Interviewer: The target is a bacterial SHOCT domain-containing protein.

Its sequence is: MPSQWETFVDTLIAGGKQIAKDELKILISLSKEDANDFIRSQGEKLERYLDLLAAGQITKEEFELLVKDLKDLTEMRALELQVAAKASAQRLVAGVTKLIIEGLLKLV

The starting minibinder is: SFKKKIRKLIKKFIKLFEEIRKRAKTKAEKKYATLMIKSYKALLKGDKKKARKYYEEAMKLLDEVSEDLLNFALFQLFKLFIEYLEIIILN

The two are predicted to dock like this:
């Protein structure tokens, strides 16, 4: 059951994972100037979970649980966290907004 | 399906900016939130040109948005961005 089906599945997985990895690297880079390293830390964790998933070291179900933990931690900590300067918050809001909208424009 | 998950996510963004608009205290802040809502609604309709126009206009207003509202927006956007990436990775 040959290489054509396996090639299609590999292309789909690699494409989605590469897109997500590229966006994560941009997010991590945007957050490096942030005096609060929470966003950078969460982005780095997600990148590691993606690498583990791609390597077959965790299942999709385990990945979903890890991502849920990241989302829950973000929700819990959001009220306590602030970026050190308004200019940094502006840059991050603009950068994350661009990542989201330009990404969604490719999907719709 | 993937398309259904993406549409549901876009609706979550709309609800976020409706909440940001409720929290907004100035005309500029309300306009920022309204433009973002219009951008995401244009995405739901597949109107790529309007979606880009509205978000770019919204970005010009960030200087006039309070630090508190920017921080609220940032962390809520980050949470939904994680959800967006999860959909892409698993689908």
């Amino acid at each position: 059951m040959p290489s054509q089906w396996e090639t299609f599945v590999d292309t789909l997985i690699a494409g989605g994972k590469q897109i997500a990895k590229d966006e994560l690297k941009i997010l991590i880079s945007l957050s490096k100037e942030d005096a609060n390293d929470f966003i950078r830390s969460q982005g780095e964790k997600l990148e590691r979970y993606l690498d583990l998933l791609a390597a077959g070291q965790i299942t999709k179900e385990e990945f979903e649980l890890l991502v849920k933990d990241l989302k829950d931690l973000t929700e819990m900590r959001a009220l306590e966290l602030q970026v050190a300067a308004k200019a940094s918050a502006q840059r991050l809001v603009a950068g994350v907004t661009k990542l989201i909208i330009e990404g969604l424009l490719k999907l719709v | 399906s993937f398309k259904k998950k993406i549409r549901k996510l876009i609706k979550k963004f709309i609800k976020l900016f409706e909440e940001i608009r409720k929290r907004a205290k100035t005309k500029a802040e309300k306009k920022y939130a309204t433009l973002m809502i219009k951008s995401y609604k244009a995405l739901l309709k597949g109107d790529k040109k309007k979606a880009r126009k509205y978000y770019e206009e919204a970005m010009k207003l960030l200087d006039e948005v309070s630090e508190d509202l920017l921080n609220f927006a940032l962390f809520q956007l980050f949470k939904l961005f994680i959800e967006y990436l999860e959909i892409i990775i698993l689908n």

Designer: All the structures and outcomes here are computed predictions, with no experimental measurement behind them.

Interviewer: What does Glu67→Gln do in the binder's fourth helix?

Designer: The candidate ranks level with the starting design, which remains the parent. Both side chains rest against target Lys86. The glutamine amide also donates hydrogen bonds to the backbone of target Val83 and Ala84, but these bring no evident advantage.

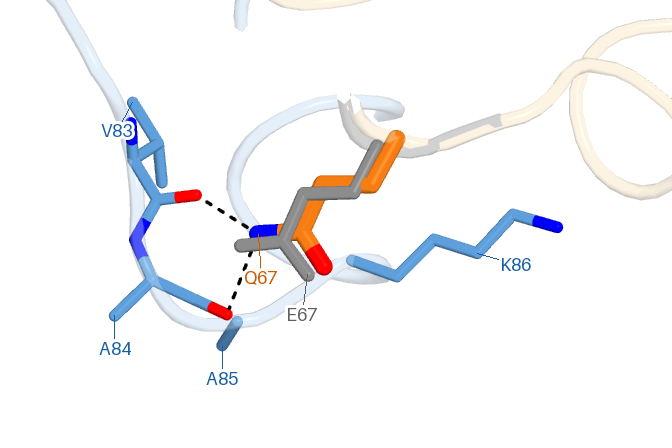
Glu67→Gln beside target Val83, Ala84 and Lys86, with the old side chain gray, the new one orange and target residues blue. Only one of the repeated predictions is pictured each time, with dashes for its possible hydrogen bonds; the text follows the consensus of the predictions, so the two can differ.

Interviewer: What about Leu62→Trp + Tyr84→Asn + Leu85→Arg?

Designer: That ranks far lower and is dropped. In the parent, Leu62 in helix three meets target Gln90, Val93 and Ala94. In helix four, Tyr84 hydrogen-bonds to target Glu23, and Leu85 lies against target Leu24 and Leu46. The candidate cannot be placed reliably, so its contacts are unknown. Putting a charge among those leucines is plausibly costly, though any of the replacements could contribute.

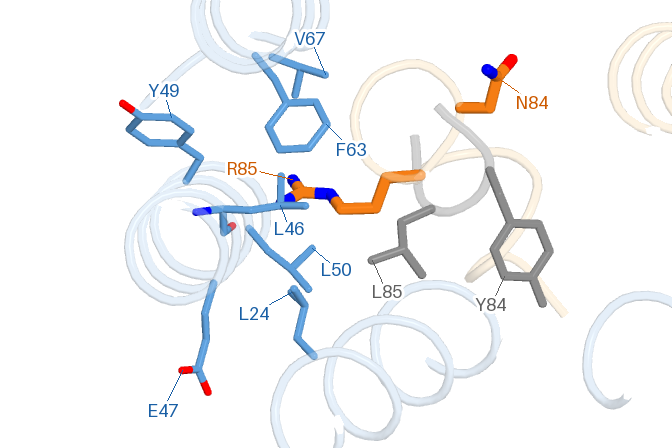
Leu85→Arg + Tyr84→Asn laid onto the parent's pose, near target Leu24, Leu46 and Leu50.

Interviewer: How does Tyr40→Phe + Glu67→Gln + Leu90→Ile fare?

Designer: It ranks higher and becomes the parent. Phe40, in helix two, keeps tyrosine's contacts with target Ile100 and Ile101 and adds Leu104. Gln67 again bonds to the target's loop backbone. Ile90, ending helix four, touches target Lys60, Phe63 and Glu64 as leucine does, and adds a backbone hydrogen bond to Lys60. Since Gln67 alone changes little, the other replacements are likelier contributors.

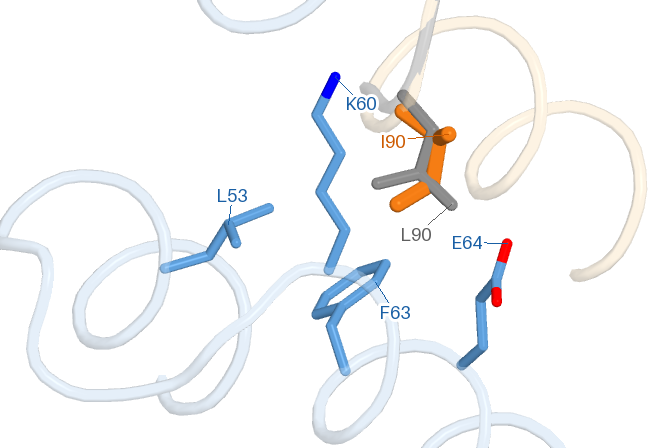
Leu90→Ile near target Leu53, Lys60, Phe63 and Glu64.

Interviewer: And Val65→Glu, in the loop before helix four?

Designer: The ranking hardly moves, so valine stays. Either residue bonds to target Lys86 through its backbone, which probably explains why the side chain matters little.

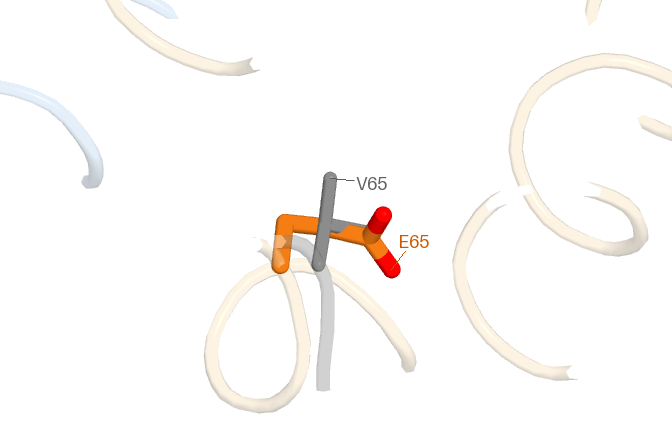
Val65→Glu, with no target residue close enough to draw.

Interviewer: What happens with the reversal Phe40→Tyr?

Designer: It ranks lower, and the parent keeps Phe40. Tyrosine still touches target Ile100 and Ile101 but loses Leu104, suggesting that its hydroxyl suits this nonpolar patch poorly. Binder Tyr55 regains a hydrogen bond to target Glu102, but binder Glu56 also comes near that same negative charge. The reversal supports a role for Phe40 in the earlier gain.

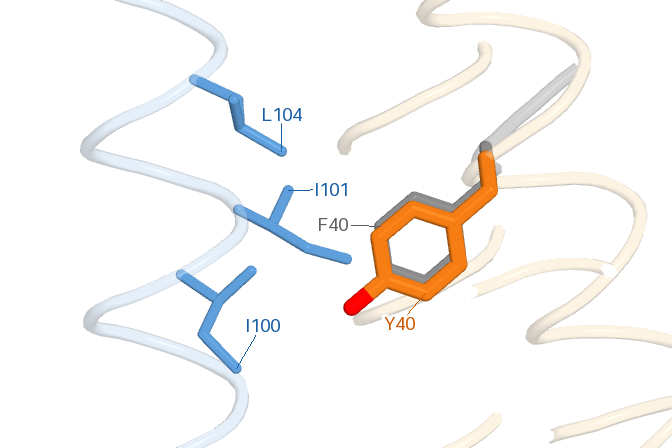
Phe40→Tyr beside target Ile100, Ile101 and Leu104.

Interviewer: Where does Val65→Phe + Leu70→Ile + Phe75→Met land?

Designer: About even with the parent, so none is kept. The loop's backbone bond survives. In helix four, Ile70 holds on to target Ala89, Gln90 and Val93 but loses Lys86, while Met75 keeps target Ala78 and Leu81 but loses Thr74 and Glu75. These nonpolar substitutes seem tolerated, at least together.

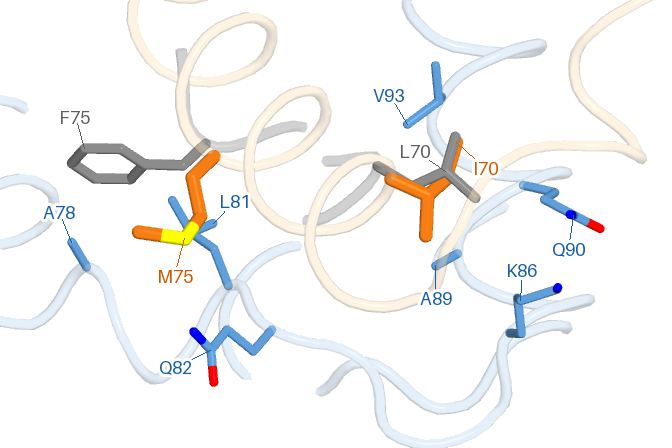
Leu70→Ile + Phe75→Met near target Ala78, Leu81, Ala89 and Val93.

Interviewer: What does Val65→Gln give?

Designer: An essentially unchanged rank, and the parent stands. Glutamine makes the same backbone bond to target Lys86 as valine. Charged, polar and nonpolar side chains all appear acceptable here.

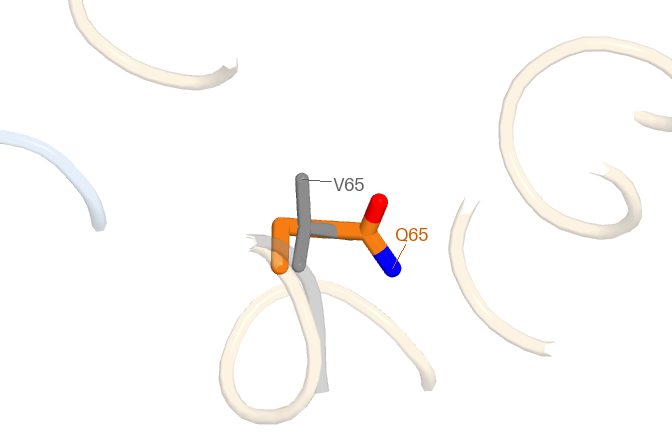
Val65→Gln, with no target residue near enough to show.

Interviewer: How about Phe13→Ile + Asn71→Ser + Phe81→Leu?

Designer: This candidate ranks lower and is set aside. Phe13, in helix one, rests on target Ile100, which isoleucine only grazes. In helix four, the shorter Ser71 loses asparagine's hydrogen bond to the backbone of target Val83. Leu81 keeps phenylalanine's partners, target Leu27, Val96, Leu99 and Ile100. Smaller side chains may loosen the fit, but their individual effects cannot be separated.

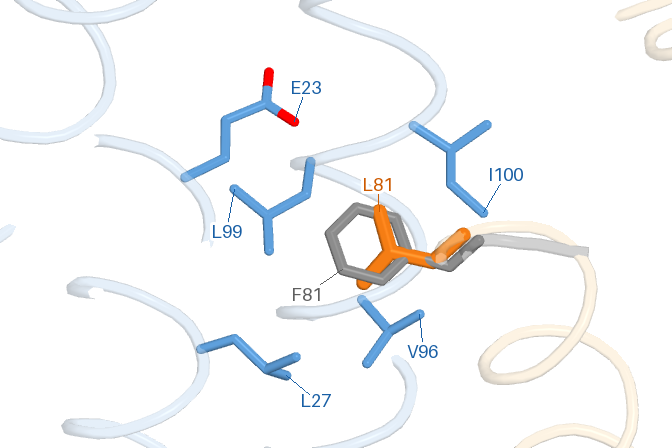
Phe81→Leu among target Leu27, Val96, Leu99 and Ile100.

Interviewer: And Ile82→Tyr, in helix four?

Designer: It ranks higher and is carried forward. Isoleucine touches only target Lys71. Tyrosine extends to target Val67 and Leu70 as well, and hydrogen-bonds to Gln42. This site seems to suit a ring that covers nonpolar surface while offering a polar tip, even though binder Phe78 gives up contact with target Gln42 and Thr74.

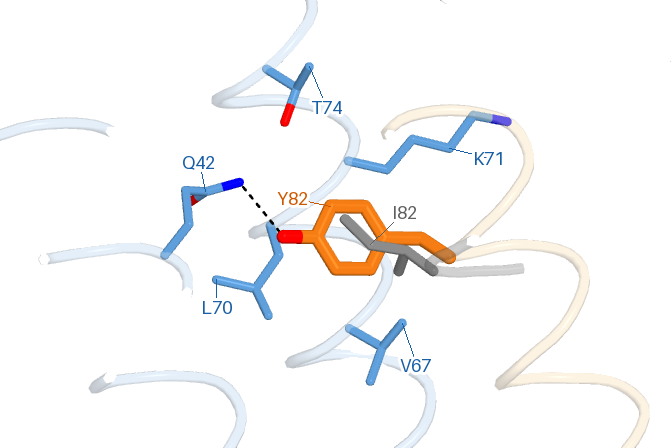
Ile82→Tyr beside target Gln42, Val67, Leu70 and Lys71.

Interviewer: What comes of Ile10→Leu, in helix one?

Designer: The two rank alike, so Ile10 remains. Both lean on target Leu104, which apparently accepts either shape of these equally sized nonpolar side chains.

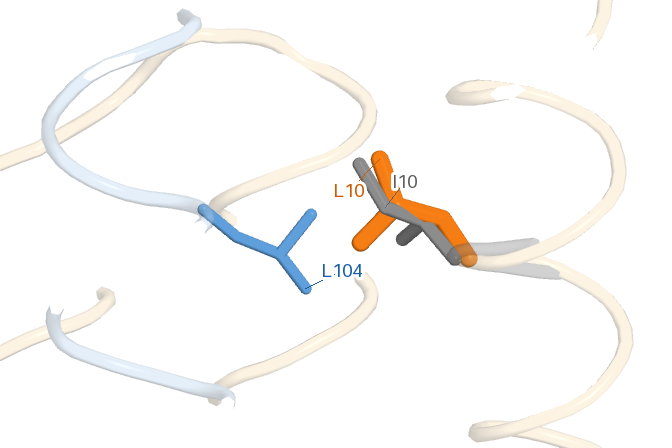
Ile10→Leu next to target Leu104.

Interviewer: How does Leu62→Phe do in helix three?

Designer: The candidate ranks higher, making it the new parent. Leucine touches target Val93 and Ala94, and phenylalanine reaches Gln90 too. Its broad ring may cover this stretch of helix better, although binder Met59 loses contact with target Ala94 and Thr97. Whether still more bulk would help is unresolved, because tryptophan here comes only with other replacements.

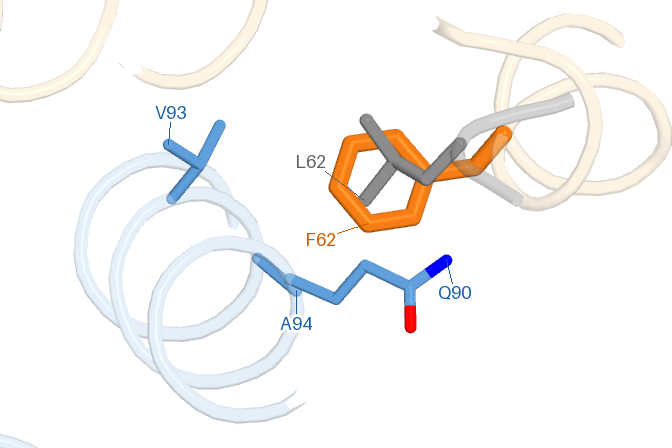
Leu62→Phe beside target Gln90, Val93 and Ala94.

Interviewer: What about Leu77→Trp, in helix four?

Designer: That one ranks lower, so Leu77 stays. Tryptophan keeps leucine's contacts with target Val93 and Val96 and adds a hydrogen bond to Thr97, so its own contacts don't explain the drop. Binder Phe78 trades target Val96 for Ile39, which may mean the large ring disturbs its neighbours.

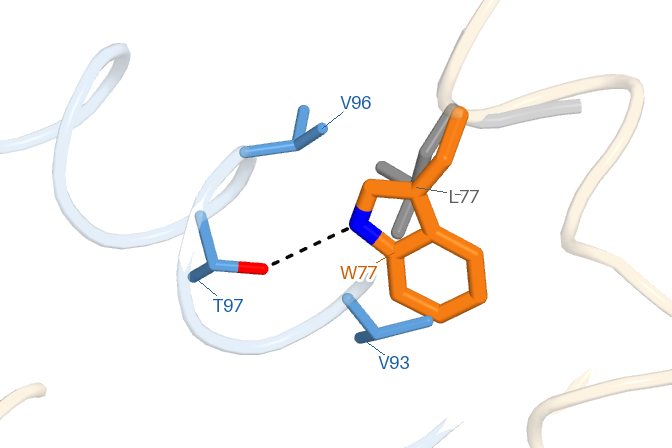
Leu77→Trp near target Val93, Val96 and Thr97.

Interviewer: And Arg52→Ala, in helix three?

Designer: It ranks about the same and is not adopted. Arginine forms a salt bridge with target Glu102 and lies against Leu105, whereas alanine merely brushes that leucine. The bridge seems dispensable, perhaps because water competes for both charges.

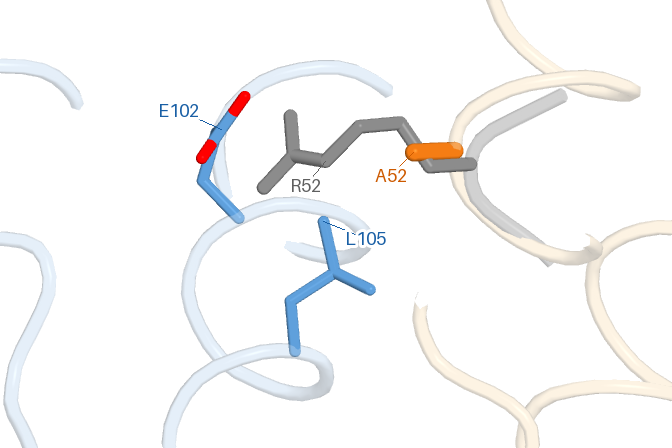
Arg52→Ala beside target Glu102 and Leu105.

Interviewer: What does Glu83→Arg do in helix four?

Designer: The rank holds steady, and the parent keeps glutamate. Its salt bridge with target Lys71 disappears in the candidate, and arginine finds no lasting partner. This charge pair also appears to contribute little.

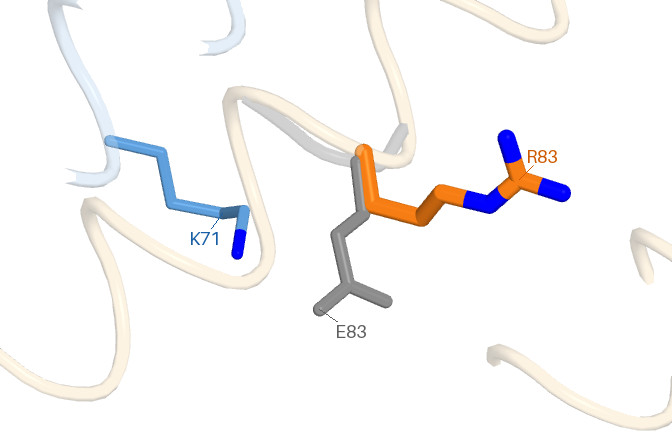
Glu83→Arg near target Lys71.

Interviewer: How does Lys48→Gln fare in helix three?

Designer: It ties roughly with the parent, which keeps Lys48. Both residues touch target Leu105 and Val108 and hydrogen-bond to the backbone of Val108, with glutamine also bonding to that of Leu105. A neutral donor seems to serve as well as a charged one.

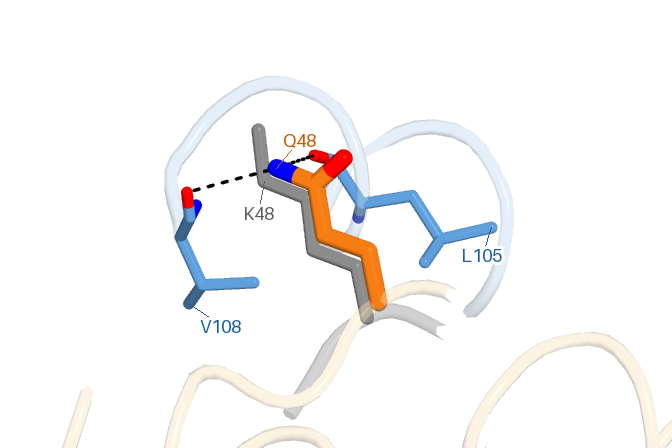
Lys48→Gln beside target Leu105 and Val108.

Interviewer: And Phe2→Trp + Ile88→Pro + Ile89→Tyr?

Designer: It ranks far lower and is discarded. In the parent, Phe2 in helix one meets target Leu107, while Ile88 and Ile89 in helix four meet target Ile19 and Phe63, respectively. The candidate sits differently, with its Trp2 just skimming target Trp5 and neither Pro88 nor Tyr89 holding a contact. Proline lacks the backbone hydrogen a helix relies on and may distort this end, but its effect is not isolated.

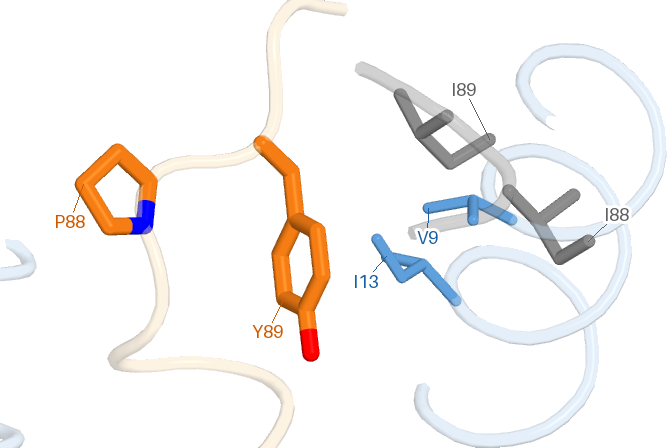
Ile89→Tyr + Ile88→Pro near target Val9 and Ile13, with the parent laid onto the new pose.

Interviewer: Which design is best overall?

Designer: The one carrying Tyr40→Phe + Leu62→Phe + Glu67→Gln + Ile82→Tyr + Leu90→Ile. It ranks far higher than the start, and its interface is predicted with confidence.

Its sequence is: SFKKKIRKLIKKFIKLFEEIRKRAKTKAEKKYATLMIKSFKALLKGDKKKARKYYEEAMKLFDEVSQDLLNFALFQLFKLFYEYLEIIIIN

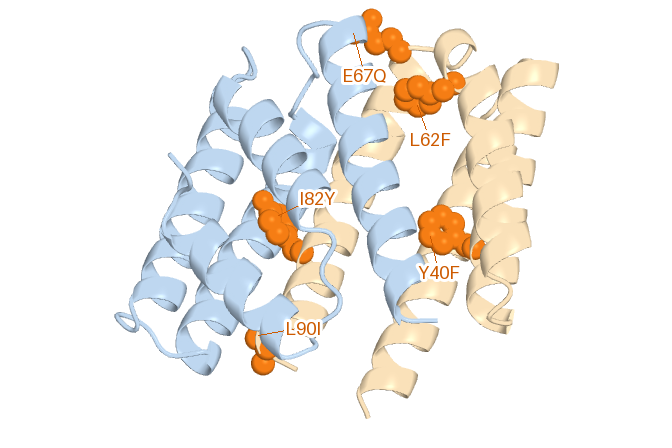
The final complex, with the target pale blue, the binder pale orange and side chains that differ from the start as orange spheres.

Interviewer: What does this target want from a binder?

Designer: The predictions favor nonpolar coverage of the target helix running from Ala89 to Leu107. The best-supported choices there are binder Phe40 against target Ile100, Ile101 and Leu104, binder Phe62 over target Gln90, Val93 and Ala94, and a modestly sized binder Leu77 beside target Val96. Elsewhere they favor a ring with a polar tip at binder position 82, reaching target Gln42. Binder Phe81 and Leu85 cover target Leu24 and Leu46, though neither is varied alone.

The salt bridges from binder positions 52 and 83 each look optional, position 48 accepts a neutral donor, and position 65 tolerates varied side chains. The predictions disfavor tyrosine at 40 and tryptophan at 77. Less certainly, since the evidence comes from combined replacements, they argue against shrinking several contact residues together, placing a charge at 85, or putting proline in helix four.